A binder for this bacterial transposase has to cover nonpolar groups that lie among charged ones. The site mixes tryptophan, tyrosine, phenylalanine and leucine with lysine, arginine and carboxylates, and the benefit of burying the first kind must be weighed against the cost of taking water away from the second.

Target sequence: MDKLTLKYVWGQERIPVVLRRTGKGQRLRVRLPFAETNRQWLQNGRRTSPVWIDDKKYWELPKAWFNDFVERALAKYGKVYVIQPYREQEKCSPACQNAIGHECQCSCMGLNHGAGNDGSWFEVSDTFATRWGDEELACRLMTAR

Starting minibinder, 63 residues: GPENDEGLSPEEREQAEQDRQHPSSMRAYNRDFSAAEATGSLRVIFAVQKAFGVDKMLDGDDQ

Structure prediction before any mutation:
Amino acid sequence: MDKLTLKYVWGQERIPVVLRRTGKGQRLRVRLPFAETNRQWLQNGRRTSPVWIDDKKYWELPKAWFNDFVERALAKYGKVYVIQPYREQEKCSPACQNAIGHECQCSCMGLNHGAGNDGSWFEVSDTFATRWGDEELACRLMTAR
Amino acid sequence: GPENDEGLSPEEREQAEQDRQHPSSMRAYNRDFSAAEATGSLRVIFAVQKAFGVDKMLDGDDQ
Repeated sequence: MDKLTLKYVWGQERIPVVLRRTGKGQRLRVRLPFAETNRQWLQNGRRTSPVWIDDKKYWELPKAWFNDFVERALAKYGKVYVIQPYREQEKCSPACQNAIGHECQCSCMGLNHGAGNDGSWFEVSDTFATRWGDEELACRLMTAR
Repeated sequence: GPENDEGLSPEEREQAEQDRQHPSSMRAYNRDFSAAEATGSLRVIFAVQKAFGVDKMLDGDDQ
């Protein structure tokens, strides 16, 4: 069930989706609704250019662009799916609850991430986790308030 | 040679061409995915995803 749900989330074209993986040098993998201006929008004035991977139909971005992408996707589209590593054994801590960025690996799957910050401008829903190859991945939907 | 007059190596020119490639395959994918979604069948949706390579979220793994 959750693997099929993850495949559906990845393949759909209505809501931007970002995959963030562990490891140095890993790039973000992004899908979003088609627009001829997507390359420029993803790049956001940066010198490095996003790379279109035609045989797999996604964009590659530098990993450091993660928070910028999530926030701008929320602002422009109202919603974004975030797929990132999940560690069931990693307990949700005050550091997770008070975090400002959107990176999360803890057992809450991002549900409590940043929850300690006043005035959260987004909601988290549709959380699930599944095994994909050698990784455990969590998916969550973020919706702008 | 003709590829060097612009200050780009052949490799750099190929990469620039790939970077400029319009994602026309995504237009076709989006059209076909929308039609499959309207049928409400995950099997049809996944067949469309596979036909366009969208099922390859991770390198080579489809479990």

All structures and binding outcomes described here were predicted by computer, and none was measured.

In the starting design, the first helix laid His22, Pro23 and Met26 on a patch around target Phe34 and Trp52. The second helix met the target helix that runs from Lys3 to Gly11, and the following loop placed Met57 and Leu58 against target Trp132. Each mutant was made from, and compared with, the current lead, initially this design. Residues not marked as the target's belong to the binder.

Asp55Ile/Asp59Trp made predicted binding far weaker, and the mutant could not be placed reliably on the target. In the loop, Asp55 had lacked a steady partner, but Asp59 had formed salt bridges with target Arg29 and Lys56. A neutral indole cannot replace that charge, which may explain the loss.

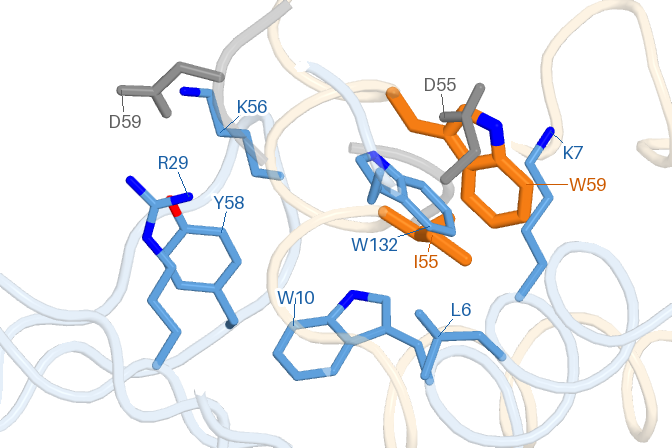
Asp55Ile/Asp59Trp is overlaid on the lead's pose near target Arg29 and Lys56, with old side chains gray, new ones orange and target residues blue. In every panel, a dashed line is a polar contact in that particular model; the text goes by what most predictions agree on, which may be fewer bonds.

Gln15Thr/Asp59Trp/Gln63Asn also came out far behind in the prediction, with no dependable pose. Neither glutamine had made much contact. Suspicion again fell on the loss of the Asp59 carboxylate, although that change was never tested alone.

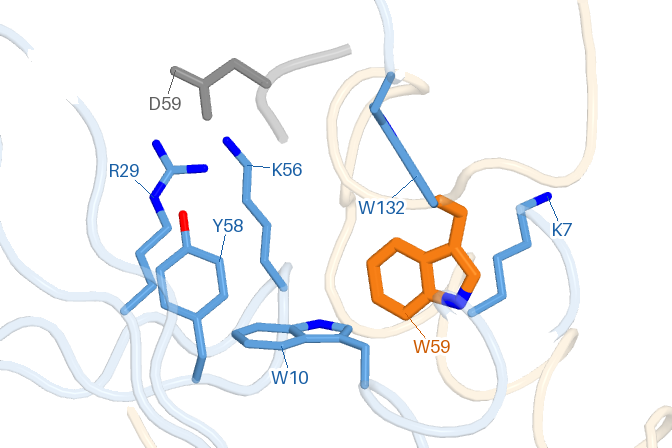
Asp59Trp is superimposed on the lead's pose beside target Arg29, Lys56 and Tyr58.

Phe46Tyr/Gly53Ser/Val54Gln gave a much poorer predicted binder of uncertain orientation. Phe46 had rested against target Leu4 and Lys7, while Val54 had touched target Arg31 and Lys57 and hydrogen-bonded through its backbone to target Trp10. All three changes added polar groups, which are costly to bury, and replacing glycine may also have restricted the loop.

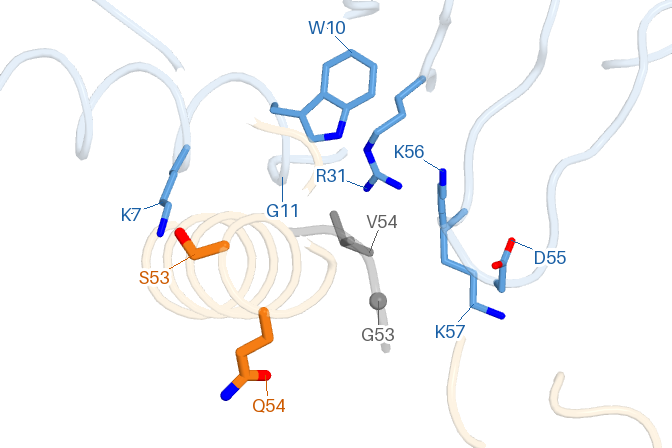
Gly53Ser/Val54Gln is laid onto the lead's pose near target Trp10, Arg31 and Lys57.

With Gln15Met/Met26Phe/Glu37Gly, predicted binding was sharply reduced and no convincing complex emerged. Met26 had fitted among target Glu13, Trp52 and Lys57, where a rigid ring might not follow its flexible chain. Glycine removed the bonds from Glu37 to target Tyr8 and Arg14 and, perhaps more importantly, could have loosened the first helix.

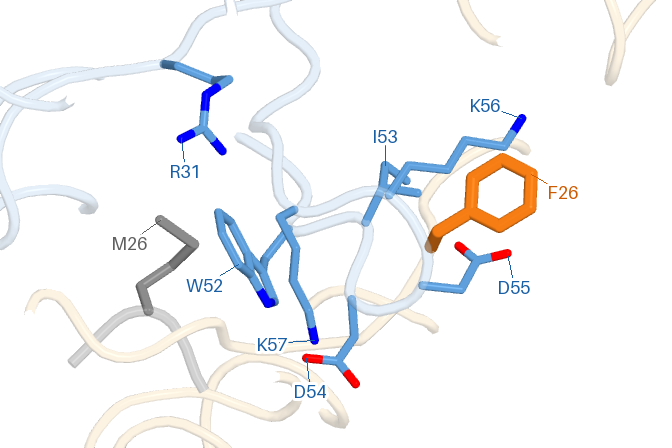
Met26Phe appears on the lead's pose beside target Trp52 and Lys57.

His22Arg/Met26Lys/Asp59Arg fell far behind in the prediction, without a trustworthy pose. His22 had lain against target Phe34 and Glu36. The changes put long cations there, in the Met26 packing site, and opposite target Arg29 and Lys56, where attraction to Asp59 would be expected to turn into repulsion.

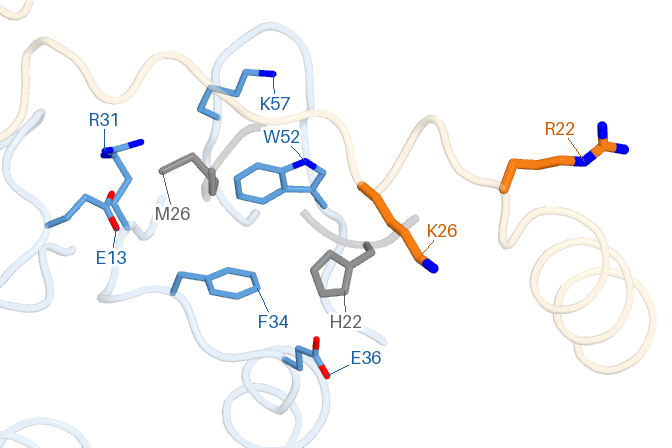
His22Arg/Met26Lys is overlaid on the lead's pose among target Phe34, Glu36, Trp52 and Lys57.

Asp19Thr/Ser25Asn greatly weakened predicted binding and left the binder's position unresolved. Asp19 had only grazed target Arg39, and Ser25 had hydrogen-bonded to target Lys57. Threonine and asparagine are both mediocre helix formers, but these modest contacts did not explain so large an effect.

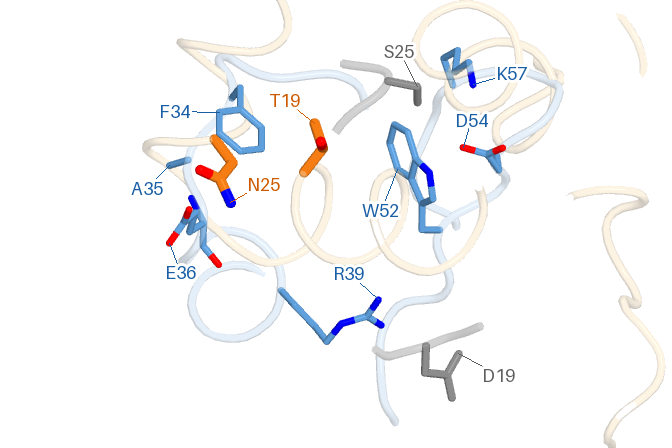
Asp19Thr/Ser25Asn is drawn on the lead's pose with target Arg39, Asp54 and Lys57.

The Ser25Pro/Gln49Phe mutant was a far poorer predicted binder, with no reliable fit. Neither new side chain could keep the old hydrogen bonds, from Ser25 to target Lys57 and from Gln49 to the backbone of target Lys7. Proline, which lacks an amide hydrogen, may also have disturbed the first helix.

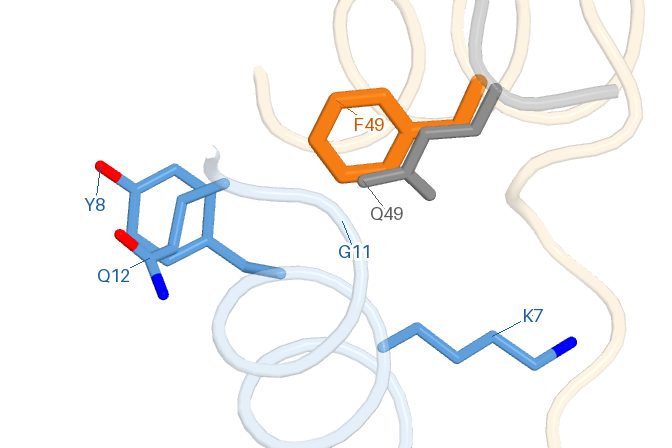
Gln49Phe is shown beside target Lys7, Tyr8 and Gly11.

For Glu37Gly/Lys56Met/Leu58Tyr, predicted binding was much weaker and the pose doubtful. Leu58 had nestled among target Leu19, Arg21 and Trp132, a space that may not suit a longer, hydroxyl-bearing ring. Glycine in the helix was another plausible cause, and the effect of methionine opposite target Lys56 could not be separated.

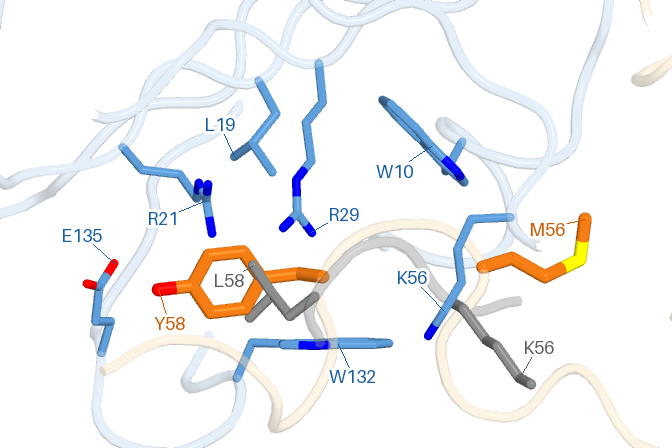
Lys56Met/Leu58Tyr is shown with target Leu19, Arg21, Lys56 and Trp132.

Arg20Leu/Phe33Tyr/Leu58Glu reduced predicted binding severely, yielding no credible arrangement. Arg20 had made no steady contact, whereas Phe33 had covered target Tyr8, Gly11 and Gln12. Although glutamate at 58 might have paired with target Arg21, it was probably a poor substitute for leucine against target Leu19 and Trp132.

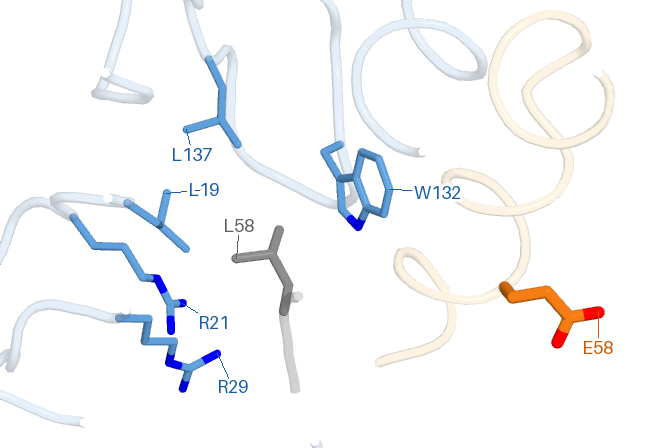
Leu58Glu is superimposed on the lead's pose among target Leu19, Arg21 and Trp132.

Ser25Thr/Phe46Arg/Asp62Glu came out well behind in the prediction, by a large margin and without a secure pose. Asp62 had no regular partner, so the helical changes were likelier causes. Arginine replaced a ring lying on target Leu4 and Lys7 with a charge like that of the lysine, while threonine added a branch beside the hydroxyl that had reached target Lys57.

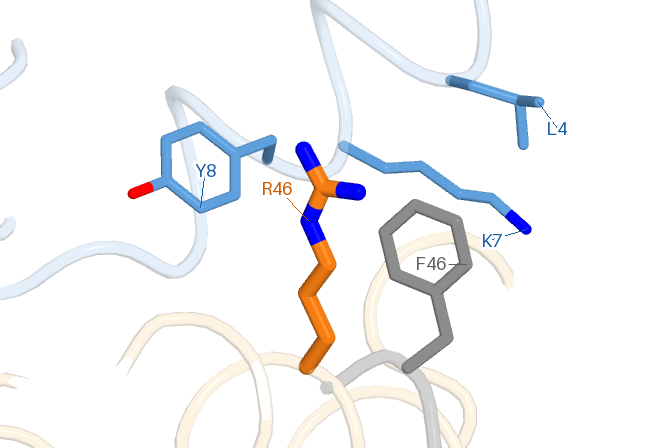
Phe46Arg is laid onto the lead's pose against target Leu4, Lys7 and Tyr8.

Gln21Glu/Met26Trp produced a much poorer predicted binder that could not be positioned with confidence. Gln21 had merely brushed target Arg39. Crowding of target Trp52 and Lys57 by the indole seemed more likely to matter, in keeping with the earlier mutant carrying Phe26.

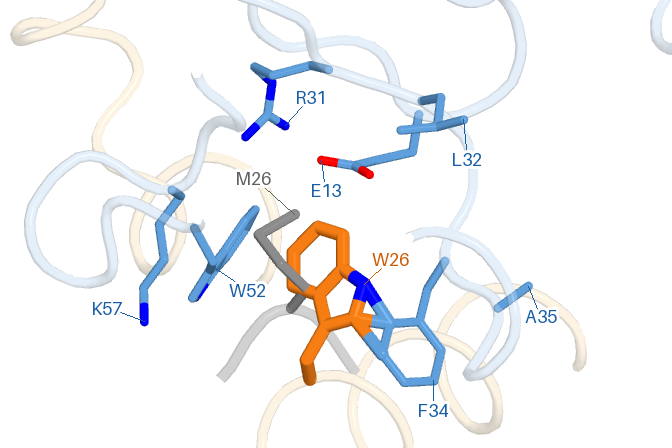
Met26Trp is shown among target Glu13, Phe34, Trp52 and Lys57.

Ser25Lys/Lys56Tyr improved predicted binding, and this mutant became the current lead. Lys25 exchanged the hydrogen bond to target Lys57 for a salt bridge with target Asp54. Tyr56 still lay against target Lys56, but without setting two positive charges together. Elsewhere, Met26 gained contact with target Phe34 as Arg27 lost it, and Glu37 settled against target Tyr8. Either change could have supplied the benefit.

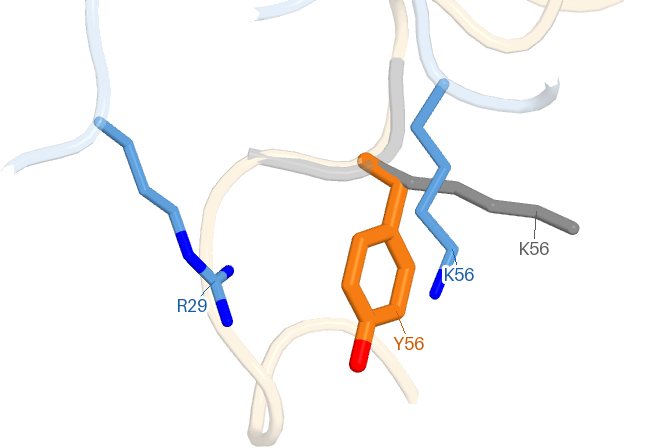
The binder's Lys56Tyr change is shown beside target Arg29 and Lys56.

Gln15Val/Lys25Ser/Val44Ala came out ahead in the prediction and was carried forward as the current lead. Val15 leaned on target Arg39, whose methylene groups offer nonpolar surface. The restored Ser25 gave up the salt bridge but hydrogen-bonded to both target Asp54 and Lys57, suggesting that a charge was unnecessary there. Position 44 made no steady contact before or after, so any contribution from it was presumably indirect.

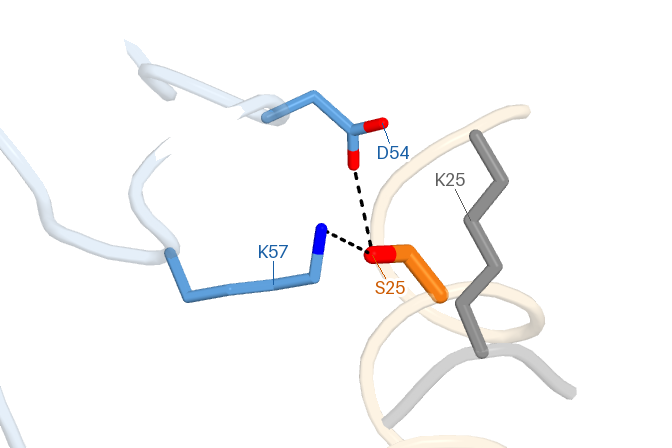
Lys25Ser is shown with target Asp54 and Lys57.

After Ser25Tyr/Tyr29Glu/Val54Ile, predicted binding was far weaker and the complex poorly defined. A large ring replaced the compact serine. Tyr29 had bonded to the backbone of target Gly11 and rested on target Glu13, which glutamate would be expected to repel. Even the extra carbon of isoleucine may have crowded target Arg31 and Lys57.

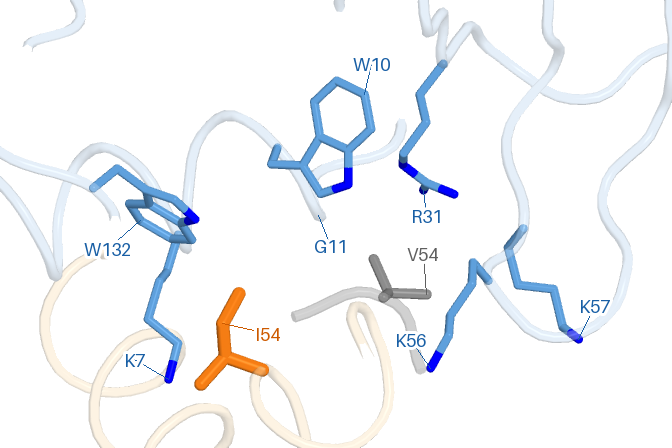
Val54Ile is overlaid on the lead's pose near target Trp10, Arg31 and Lys57.

Phe33Trp/Glu37Ala/Tyr56Gln gave a better predicted binder, which took over as the current lead. In the preceding lead, Phe33 had touched target Gly11 and Gln12. Trp33 lay against target Tyr8 and Gln12 and hydrogen-bonded to the backbone of target Gly11, consistent with the broader face and NH donor of an indole. Ala37 lost the bonds to target Tyr8 and Arg14, so these appeared dispensable here, and alanine, unlike glycine, favors a helix. Gln56 kept the contact with target Lys56. Tryptophan offered the most visible explanation, but its effect was not isolated.

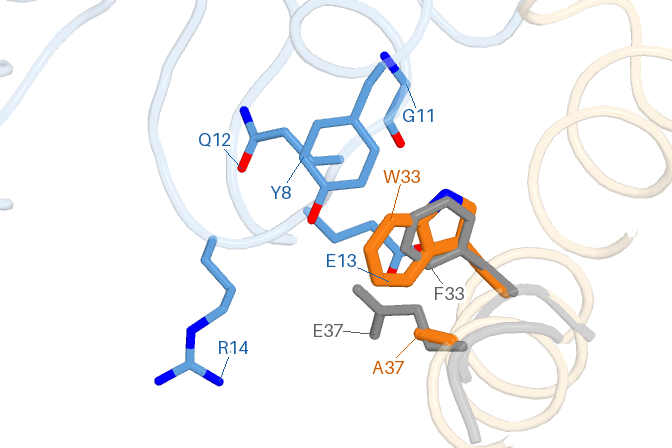
Phe33Trp/Glu37Ala is shown with target Tyr8, Gly11, Gln12 and Arg14.

Met26Gly/Phe46Lys/Leu58Tyr greatly reduced predicted binding, and no dependable pose remained. Met26 had contacted target Phe34, Trp52 and Lys57; Phe46, target Leu4, Lys7 and Tyr8; and Leu58, target Arg21, Trp132 and Glu135. Removing one side chain, charging another and enlarging the third probably disrupted packing along both helices and the loop.

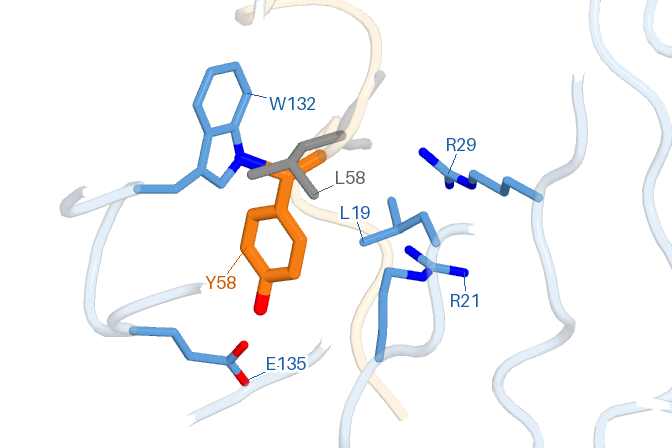
Leu58Tyr is shown among target Arg21, Trp132 and Glu135.

Val15Tyr/Gln63Leu came out behind in the prediction. Tyr15 lay against target Val51 instead of target Arg39. Nearby, Gln18 shifted to target Asp54, losing its contact with target Val51 and its hydrogen bonds to target Arg39 and the backbone of target Trp52. Since Leu63 touched target Trp132 as glutamine had, the rearrangement around the tyrosine was the likelier cause.

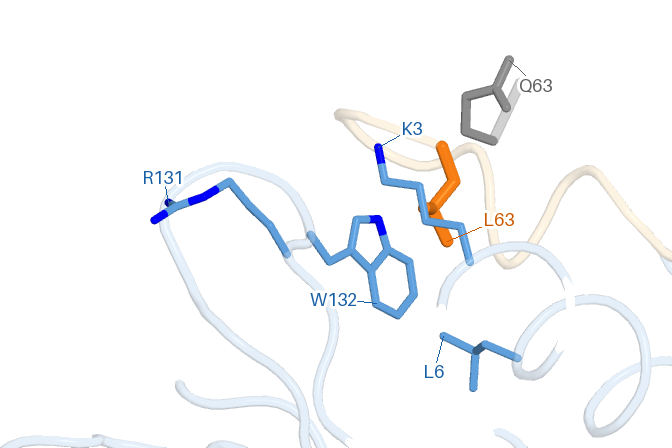
Gln63Leu is shown near target Lys3, Leu6 and Trp132.

With Gln49Met/Gln56Lys/Met57Phe, predicted binding was weaker. Met49 rested against target Lys7 and Gly11 but lacked the amide that had bonded to the target backbone. Lys56 had no steady partner, and Gln18 lost touch with target Val51. Phe57 kept the contact with target Trp10 and the backbone hydrogen bond to target Arg29, while exchanging target Leu19 and Trp132 for target Leu6 and Tyr58.

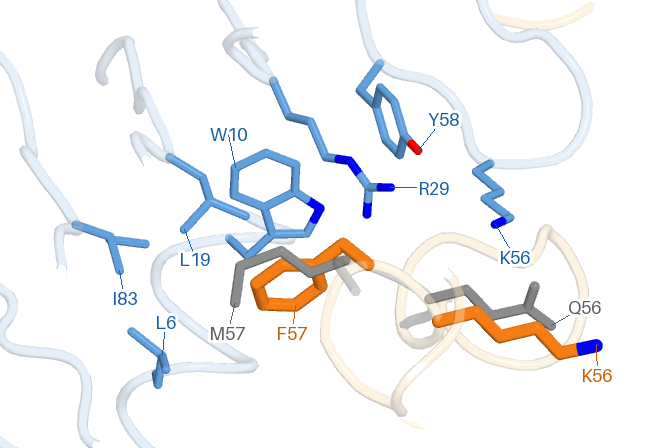
Gln56Lys/Met57Phe is shown with target Leu6, Trp10, Lys56 and Tyr58.

Gln56Lys/Met57Phe left predicted binding essentially unchanged, and the current lead was retained. Lys56 touched target Lys56, as glutamine had. Phe57 kept the backbone bond and lay on target Leu6 and Trp10, apparently trading one nonpolar fit for another. This mutant differed from the previous one only in keeping Gln49, which implicated Gln49Met in that decline, probably through the lost hydrogen bond.

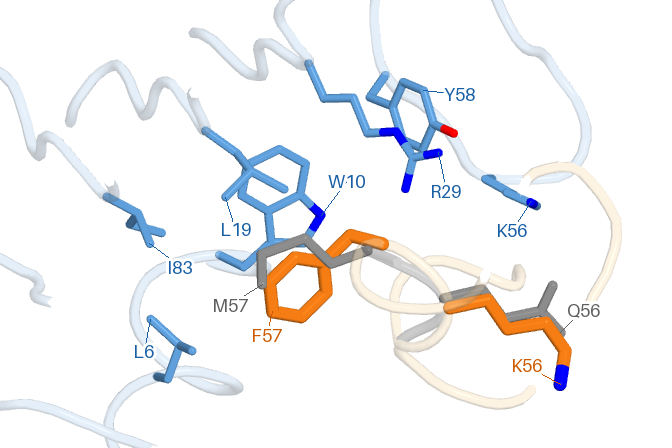
Gln56Lys/Met57Phe is shown beside target Leu6, Trp10, Arg29 and Lys56.

The best design overall was therefore the lead produced by Phe33Trp/Glu37Ala/Tyr56Gln. It differed from the start by Gln15Val/Phe33Trp/Glu37Ala/Val44Ala/Lys56Gln and was a far better predicted binder, with a confidently modelled interface.

Final sequence: GPENDEGLSPEEREVAEQDRQHPSSMRAYNRDWSAAAATGSLRAIFAVQKAFGVDQMLDGDDQ

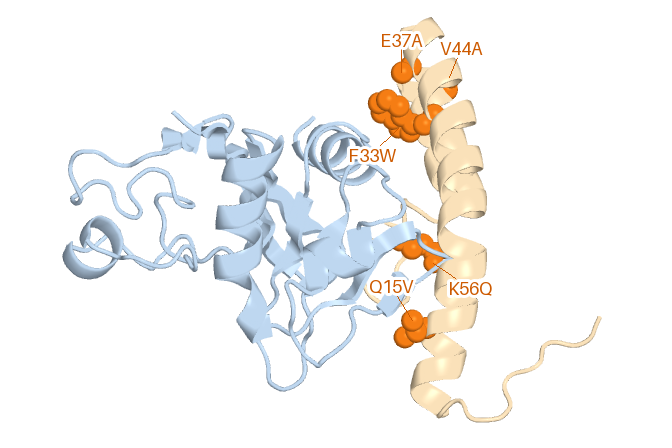
The whole final complex shows the target in pale blue and the binder in pale orange, with side chains that differ from the start as orange spheres.

Because changes came in groups, most preferences at single positions remained inferences. On the first helix, the predictions favored His22, Pro23 and a flexible, nonpolar Met26 over the patch formed by target Phe34 and Trp52, with compact Val15 and polar Gln18 and Asp19 around target Arg39. Position 25 suited a side chain able to bond to target Asp54, whether serine or lysine. Aromatic hydrogen-bond donors at 29 and 33 suited the backbone of target Gly11, and alanine sufficed at 37.

On the second helix and loop, the predictions favored a nonpolar ring at 46, an amide at 49 for the backbone of target Lys7, valine at 54, methionine or phenylalanine at 57, leucine at 58, and a carboxylate at 59 facing target Arg21 and Arg29. Position 56 was comparatively tolerant. They disfavored combinations that put charge at 26, 46 or 58, aromatic rings at 15, 26 or 58, or new glycine or proline in the first helix, as well as those that removed the acid at 59.